A nanobody against a Bacteroidota XRE family regulator

The target was an XRE family transcriptional regulator from Bacteroidota, possibly a single domain of the full protein. The binder was a nanobody (VHH), numbered here sequentially along its chain.

Target sequence: MPKQSSLLGTALRQQRESKKLLLRQVAAAIEVDTAFISKVERGEKRASKEQLRKLATVLDLTEPFLSKLWLADKLIETIKGEDQASEALKLAAKQLKQTI

Starting nanobody: EVQLLESGGGLVQPGGSLRLSCAASGRISGPDFTAWFRQAPGKERELVSEISDDGTKHYADSVKGRFTISRDNSKNTLYLQMNSLKPEDTAVYYCNAFGRKGSSFEFYWGQGTLVTVSS

This is the structural model for those sequences.
């Protein structure tokens, strides 16, 4: 059985539990079914950008923080298992720096 | 392991000021979320302010213009300067961080420091 490896899912679950909220309460608050929230927390489904905004509100987090984790998960999924993953990330980071 | 400890709470009159501190001990690697939360009697815990790793700051509408979050990375300390305090600011204030511990990421919470704003 695959283990959860999602940064977003981990943050969402831990904050939900610290607020003592149930999956169904979060699901109701952002108008999705409970299974969807469960899968997002386990890294089996990817939330949309609009859903990130709603999740930030219900969980007392910020949308920029959740977006960063969401993007990191997407990058990791894209490159996991690739021999050149680490070097590709280093190169991409250098490419994003334009003034230095 | 990682421990967060708040200090600086106390009793103050309306219009007064307090400065809260949160000292972090242990190894949190690259925290991506550091924040102050508060919980008033009979109410749910709420986010007061957050500072991102790049220094970008967020404030709840109820405290904008009165509270200032800051961080001193050399002392591993998070601050909240609270000015123009009102009775509705009365709460236990909690320090919170999301960061790497070993191979996993976790939220860490302090024990809280009580702020009472009353005549």
């Amino acid at each position: 059985m695959p283990k959860q490896s999602s940064l977003l899912g981990t943050a969402l679950r831990q904050q939900r539990e610290s607020k003592k909220l149930l999956l169904r309460q979060v699901a109701a608050a952002i108008e999705v079914d409970t299974a969807f929230i469960s899968k997002v927390e386990r890294g089996e489904k990817r939330a949309s950008k609009e859903q990130l905004r709603k999740l930030a509100t219900v969980l007392d987090l910020t949308e920029p923080f959740l977006s960063k984790l969401w993007l990191a998960d997407k990058l990791i999924e894209t490159i996991k298992g690739e021999d050149q993953a680490s070097e590709a990330l280093k190169l991409a980071a250098k490419q994003l720096k334009q003034t230095i | 392991e990682v421990q967060l400890l708040e200090s600086g709470g106390g009793l103050v009159q309306p219009g007064g000021s307090l400065r809260l501190s949160c000292a972090a001990s242990g190894r949190i690697s690259g925290p991506d979320f550091t924040a102050w939360f508060r919980q008033a009697p009979g109410k749910e815990r709420e986010l007061v302010s957050e500072i991102s790793d790049d220094g970008t700051k967020h404030y709840a509408d109820s405290v904008k213009g009165r509270f200032t979050i800051s961080r001193d990375n050399s002392k591993n300390t998070l601050y909240l300067q609270m000015n123009s305090l009102k009775p509705e600011d009365t709460a236990v204030y909690y320090c919170n961080a999301f960061g790497r511990k070993g191979s996993s990421f976790e939220f860490y919470w302090g024990q809280g420091t009580l702020v009472t704003v009353s005549s």

The site comprised two helical stretches of the target, L7 to K19 and P64 to L69, and the loop residues D60, L61 and T62. The binder met it with all three complementarity-determining regions (CDRs) and the framework residues F37, R45 and L47. All structures and effects on binding described here were computed, and none was tested by experiment.

Each mutant was built on the best design so far, called the working design, and compared with it. Edits always refer to binder residues.

1. D32→N + F107→V. In CDR1, D32 grazed target F65 and K68. In CDR3, F107 packed against target A11, L61 and F65, and its backbone hydrogen-bonded to Q14. The predicted effect on binding was unfavorable. The binder shifted: V107 rested on target Q15 instead, N32 only brushed F65, and binder R45 traded its hydrogen bond to target S18 for a salt bridge with D60, close to the like-charged K19. Valine was probably too short to replace the ring.

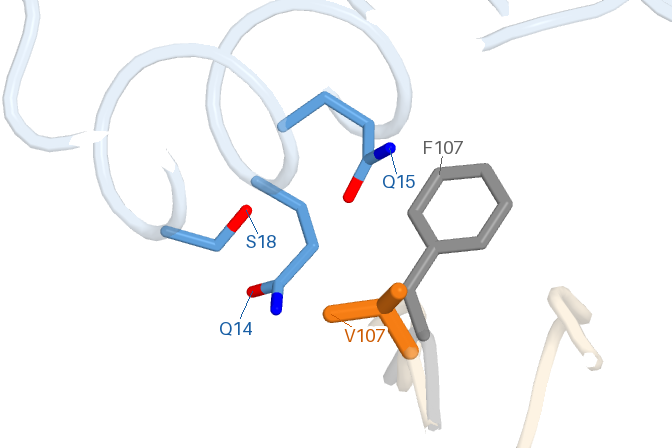
F107→V near target Q14, Q15 and S18, with the old binder laid onto the new pose; the old side chain is gray, the new one orange and target residues blue. These views use one predicted model apiece and draw its polar contacts as dashes; some don't hold up in repeat predictions, and the text doesn't count them.

2. E50→L + E106→P. E50 in CDR2 lay against target T62, and E106 in CDR3 against target Q14. The pair was predicted to make the binder far less potent. No reliable complex emerged, so new contacts could not be read. Leucine removed a polar partner for the threonine, and proline may have constrained the backbone beside F107.

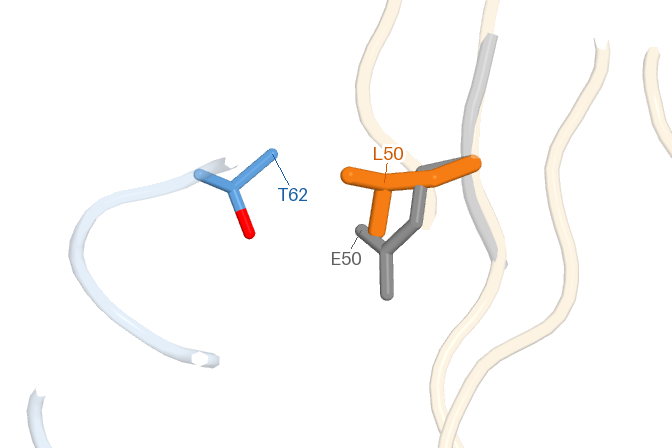
E50→L beside target T62, overlaid on the earlier pose.

3. F33→G + F98→Y + F105→L + F107→Y. F33 in CDR1 touched target L61 and F65. In CDR3, F98 covered target A11, F65 and L69, F105 met L7, and F107 lay on A11, L61 and F65. In the model, this mutant engaged the target much less strongly than the working design. Its placement was uncertain. Removing two rings and adding hydroxyls to two others plausibly spoiled the nonpolar fit.

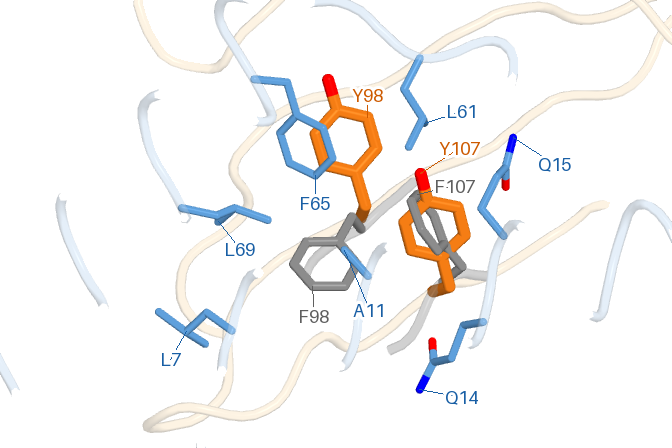
F107→Y and F98→Y on the earlier pose, near target A11, L61, F65 and L69.

4. D32→L + F33→H + F98→L + F107→W. D32 sat at the edge of target F65 and K68, and the three phenylalanines converged on F65. The computed consequence was a large loss of binding. No dependable pose was found. Every ring around target F65 had changed in size or polarity, so blame could not be assigned to one.

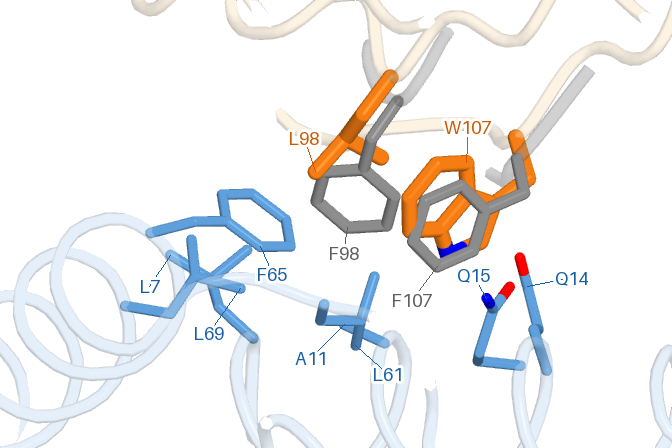
F107→W and F98→L on the earlier pose, around target A11, L61, F65 and L69.

5. E50→M + F105→K. The original residues contacted target T62 and L7, respectively. This mutant was expected to bind far less tightly, and it could not be placed with confidence. A likely reason was mismatched polarity, with a nonpolar chain facing the threonine and a charge facing the leucine.

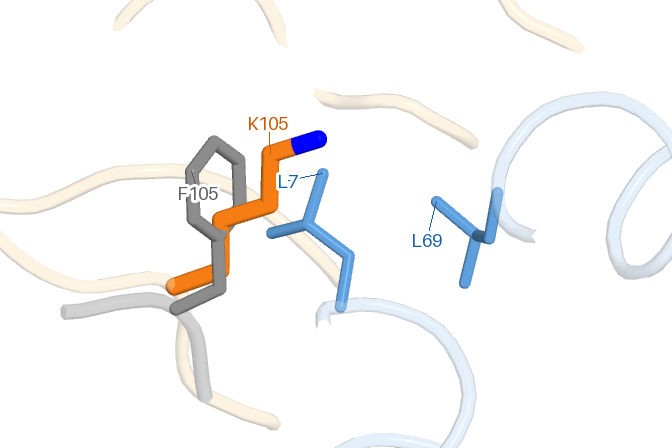
F105→K near target L7 and L69, overlaid on the earlier pose.

6. F33→R + S104→D. F33 packed on target L61 and F65, while S104 in CDR3 had no lasting contact. The predicted effect was favorable, and the mutant became the working design. R33 still lay against target F65, and D104 stayed clear of the target. Binder E50 gained a hydrogen bond to target T62, although F107 lost touch with L61. Arginine can rest against an aromatic ring while keeping its charge solvated, which may have suited this position, but the two edits were not tested apart.

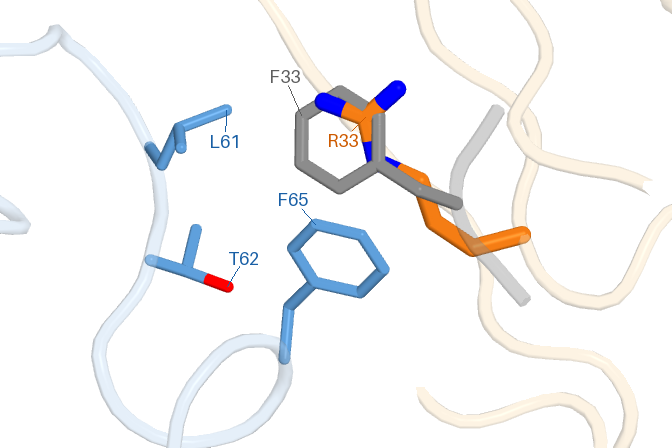
F33→R beside target L61, T62 and F65.

7. S52→T + F105→G. S52 in CDR2 skimmed target K68, and F105 packed on target L7. The edits were predicted to leave the binder much less potent. T52 still only skimmed K68, and G105 barely reached target L7, T10 and Q14. The salt bridge to target K68 passed from binder D32 to D53. Uncovering L7 and loosening CDR3 with glycine were the likelier costs.

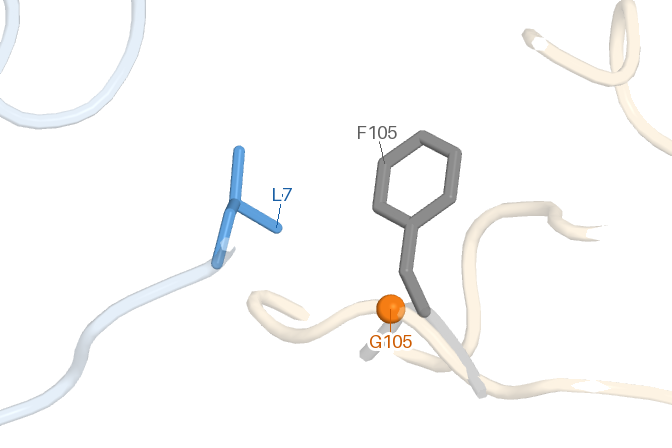
F105→G opposite target L7.

8. R33→S + F98→G. Both old residues lay on target F65, and F98 also reached A11 and L69. The mutant was modeled as engaging the target far less strongly, with no trustworthy pose. Two such small residues presumably left much of the nonpolar patch bare.

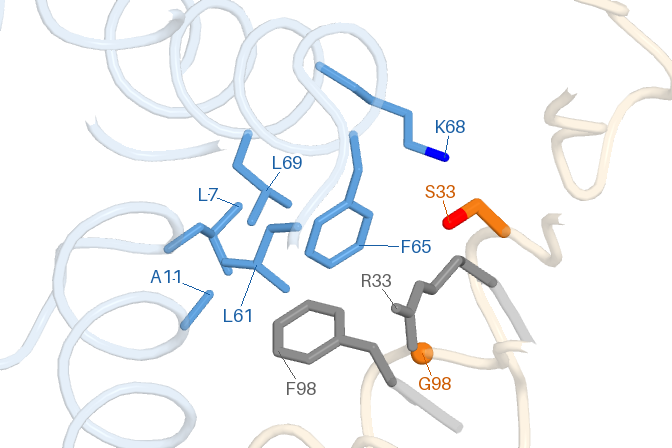
F98→G and R33→S with target A11, L61, F65 and L69.

9. E50→Y + F98→I. E50 hydrogen-bonded to target T62, and F98 spanned target A11, F65 and L69. The predicted result for complex formation was a large loss. The model settled on no clear arrangement. Tyrosine may have been too bulky for the glutamate's place, and branched isoleucine a poor substitute for a flat ring.

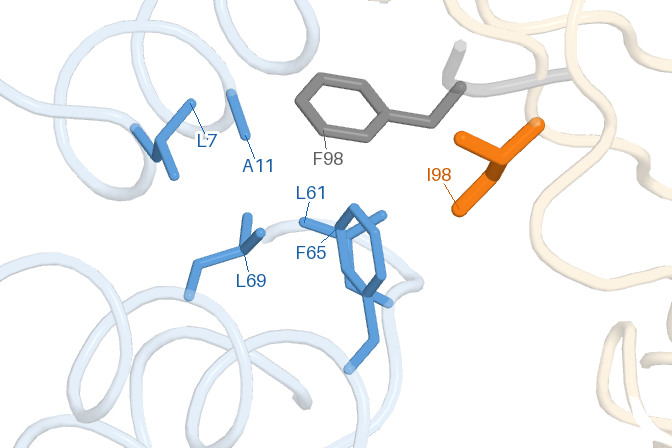
F98→I among target L7, A11, F65 and L69.

10. S29→Y + R33→Y + G99→A + F107→L. S29 in CDR1 and G99 in CDR3 made no steady contact. R33 touched target F65, and F107 packed on A11 and F65 while bonding to Q14 through its backbone. Binding was expected to be far less tight. With no credible pose and so many edits, the cause remained open.

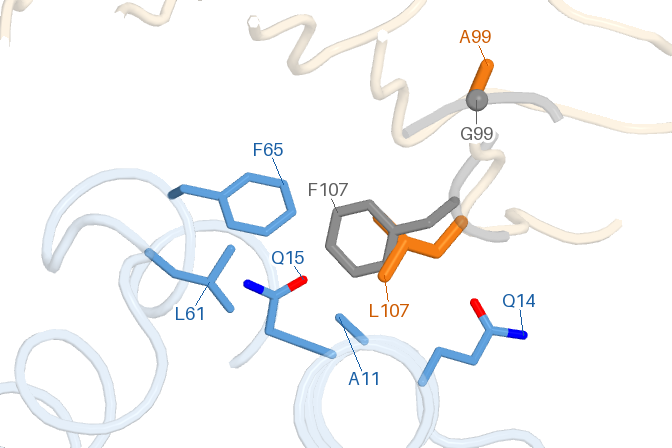
F107→L and G99→A near target A11, Q14 and F65.

11. R33→V + F98→Y. R33 rested on target F65, and F98 on A11, F65 and L69. The computed effect was strongly unfavorable. Yet both new residues kept that packing, Y98 added hydrogen bonding to the backbone of target L7 and A11, and the backbone of binder F105 bonded to target Q14. The contacts did not explain the loss. Burying a hydroxyl may have cost more than it returned, or valine may have been a poor replacement for arginine.

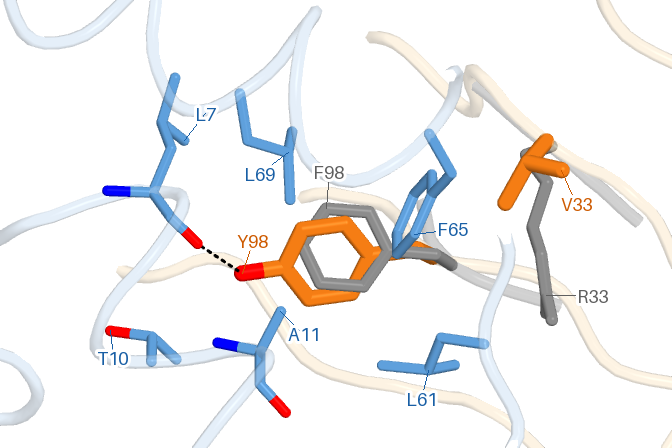
F98→Y and R33→V against target L7, A11, F65 and L69.

12. E50→D + F107→V. E50 bonded to target T62, and F107 covered target A11 and F65. These edits were predicted to render the binder far less potent, and no convincing complex formed in the model. Aspartate preserved the charge, but both side chains were shortened and may have fallen short of their partners.

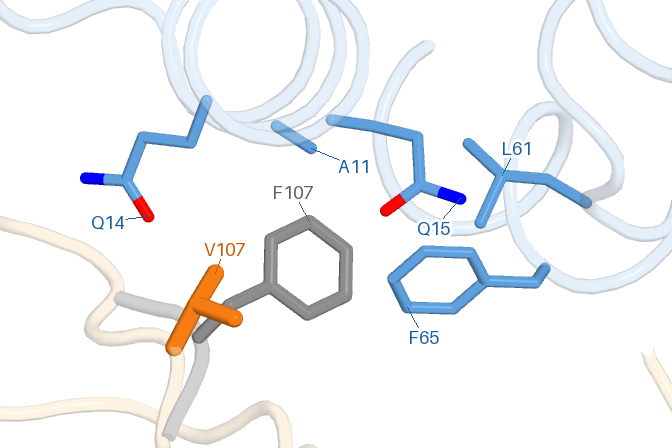
F107→V on the earlier pose, near target A11, Q14, L61 and F65.

13. F105→V + F107→L. The first ring met target L7, and the second A11 and F65. The mutant engaged the target much less strongly in the prediction. V105 packed on target L7 and T10. L107 kept the backbone bond to target Q14 and leaned on that residue, but left A11 and F65. The K68 salt bridge again moved from binder D32 to D53. The smaller side chains apparently could not link the two helices as F107 had.

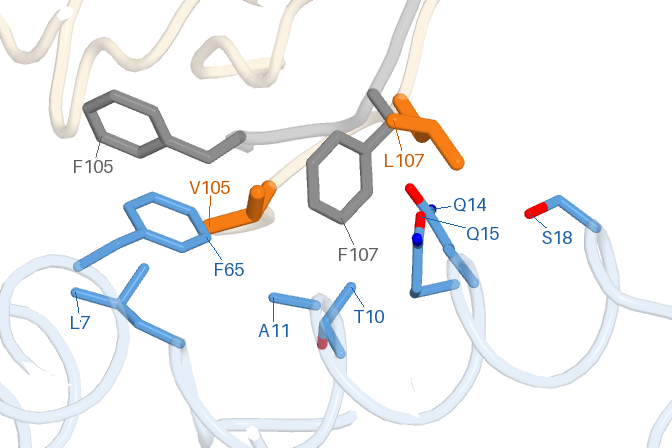
F107→L and F105→V with target L7, T10, A11, Q14 and F65.

14. E106→P + F107→W. E106 now only brushed target Q14, while F107 bonded to it through the backbone and packed on A11 and F65. The modeled consequence was a large loss of binding, without a reliable pose. Proline was a suspect, since it restricts the backbone and both mutants carrying it had lost their pose.

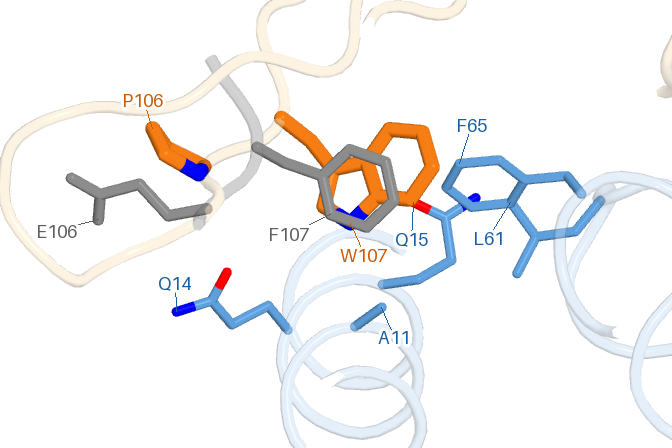
F107→W and E106→P near target A11, Q14 and F65.

15. F98→R + F107→I. Both rings lay on target A11 and F65, with F98 extending to L69. The mutant was expected to bind far less tightly, and its position on the target was unresolved. Arginine would have brought a charge into the nonpolar center just as the neighboring ring was removed.

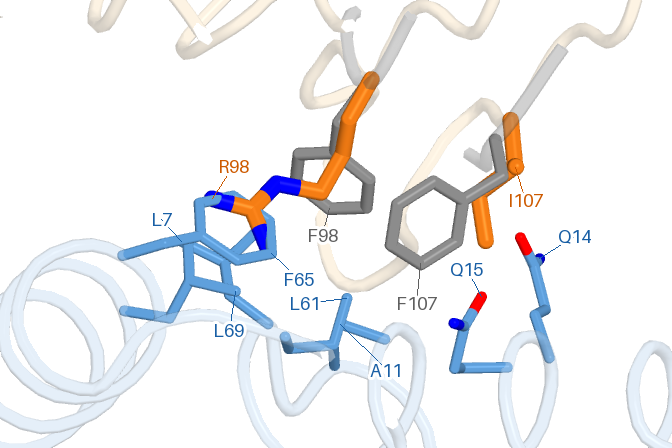
F98→R and F107→I on the earlier pose, facing target A11, F65 and L69.

16. F105→W + F107→W. F105 covered target L7, and F107 covered A11 and F65. The predicted effect was unfavorable. W105 stayed on target L7 and gained a backbone hydrogen bond to Q4. W107 kept its bond to target Q14, added one to the backbone of A11, and packed on A11, Q14, Q15, L61 and F65. The broader contact did not account for the outcome, although the larger rings may have fitted with some strain.

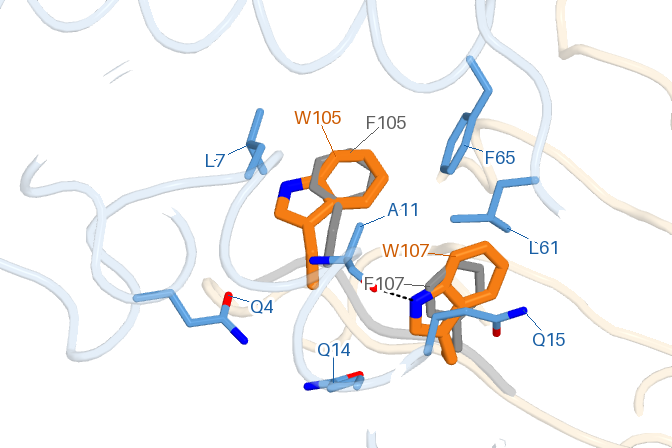
F107→W and F105→W with target Q4, L7, A11, Q14 and F65.

17. E106→M + F107→L. E106 grazed target Q14, and F107 packed on A11 and F65. The pair was predicted to make the binder less potent. M106 likewise only grazed Q14. L107 retained the backbone bond and packed on target A11, Q14 and Q15, but missed F65. Leucine again seemed unable to reach across to the second helix.

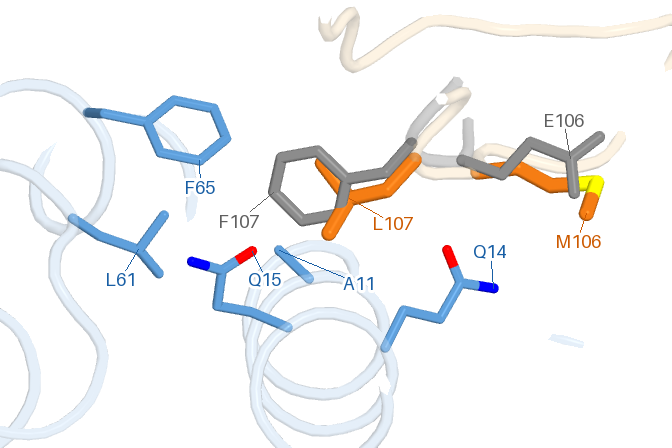
F107→L and E106→M near target A11, Q14, Q15 and F65.

18. G30→F + S52→L + H58→Y + K101→A. G30 in CDR1 and K101 in CDR3 had no lasting contacts. In CDR2, S52 barely met target K68, and H58 lay against T62. The mutant was modeled as engaging the target more strongly, and it became the working design. L52 packed on target P64 and F65, Y58 stayed on T62, and F30 and A101 made no steady contact. Binder L47 packed on target D60, and D53 took over the K68 salt bridge from D32. Extending the nonpolar cover with leucine was a plausible source of the gain, though no edit was isolated.

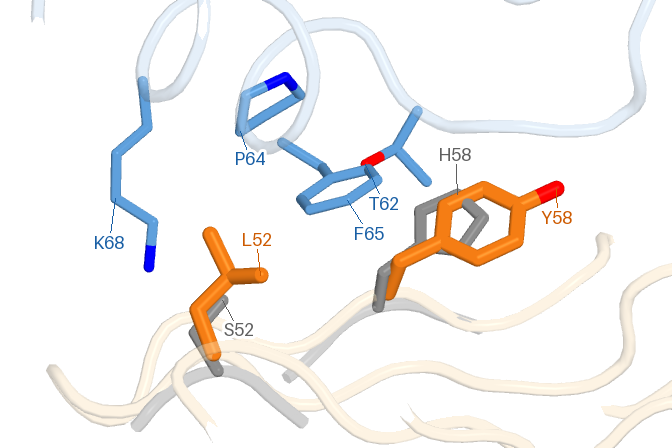
S52→L and H58→Y beside target T62, P64, F65 and K68.

19. L52→G + Y58→M + F98→L + F105→W. L52 covered target P64 and F65, Y58 met T62, F98 spanned A11, F65 and L69, and F105 touched L7. The computed consequence was a large loss of binding, and no secure pose remained. Deleting the leucine side chain while shrinking F98 probably uncovered target F65 from two sides.

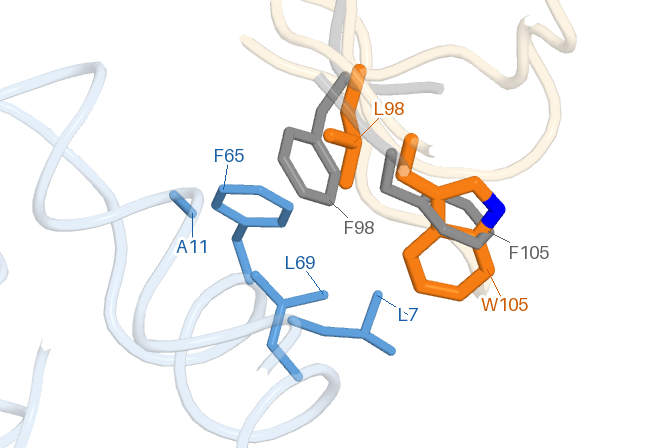
F98→L and F105→W on the earlier pose, near target L7, A11, F65 and L69.

The best design overall was mutant 18, which carried G30→F + F33→R + S52→L + H58→Y + K101→A + S104→D. It was predicted to bind better than the starting nanobody, and its interface was modeled with confidence.

Final nanobody: EVQLLESGGGLVQPGGSLRLSCAASGRISFPDRTAWFRQAPGKERELVSEILDDGTKYYADSVKGRFTISRDNSKNTLYLQMNSLKPEDTAVYYCNAFGRAGSDFEFYWGQGTLVTVSS

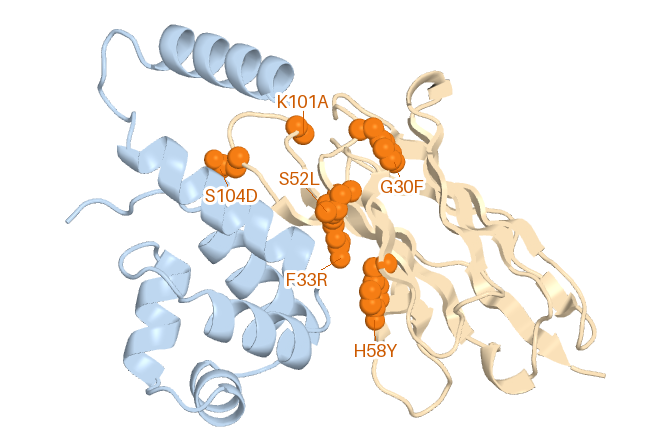
The whole final complex, with the target pale blue, the binder pale orange and the side chains that differ from the start as orange spheres.

The predictions favored a binder that covered the target's nonpolar patch of L7, A11, P64, F65 and L69. Phenylalanines at binder positions 98 and 107 linked A11 to F65, and a third at 105 covered L7. Every mutant that altered one of these was predicted to bind less well, although always in company with other edits. R33 and L52 completed the cover around target F65, pointing to a long, charge-tipped chain at the first position and a medium nonpolar one at the second.

Around that center, the models favored polar partners: binder E50 for target T62, with Y58 packed alongside, an acid such as D53 for target K68, and R45 for target S18. The binder backbone supplied hydrogen bonds from position 107 to target Q14, from 32 to K68 and from 47 to D60, where framework F37 and L47 also packed.

The predictions argued against shrinking, enlarging or adding polarity to the three CDR3 rings, against replacing E50 even with aspartate, and against proline at 106. Extra hydrogen bonds or wider packing did not in themselves signal better predicted binding.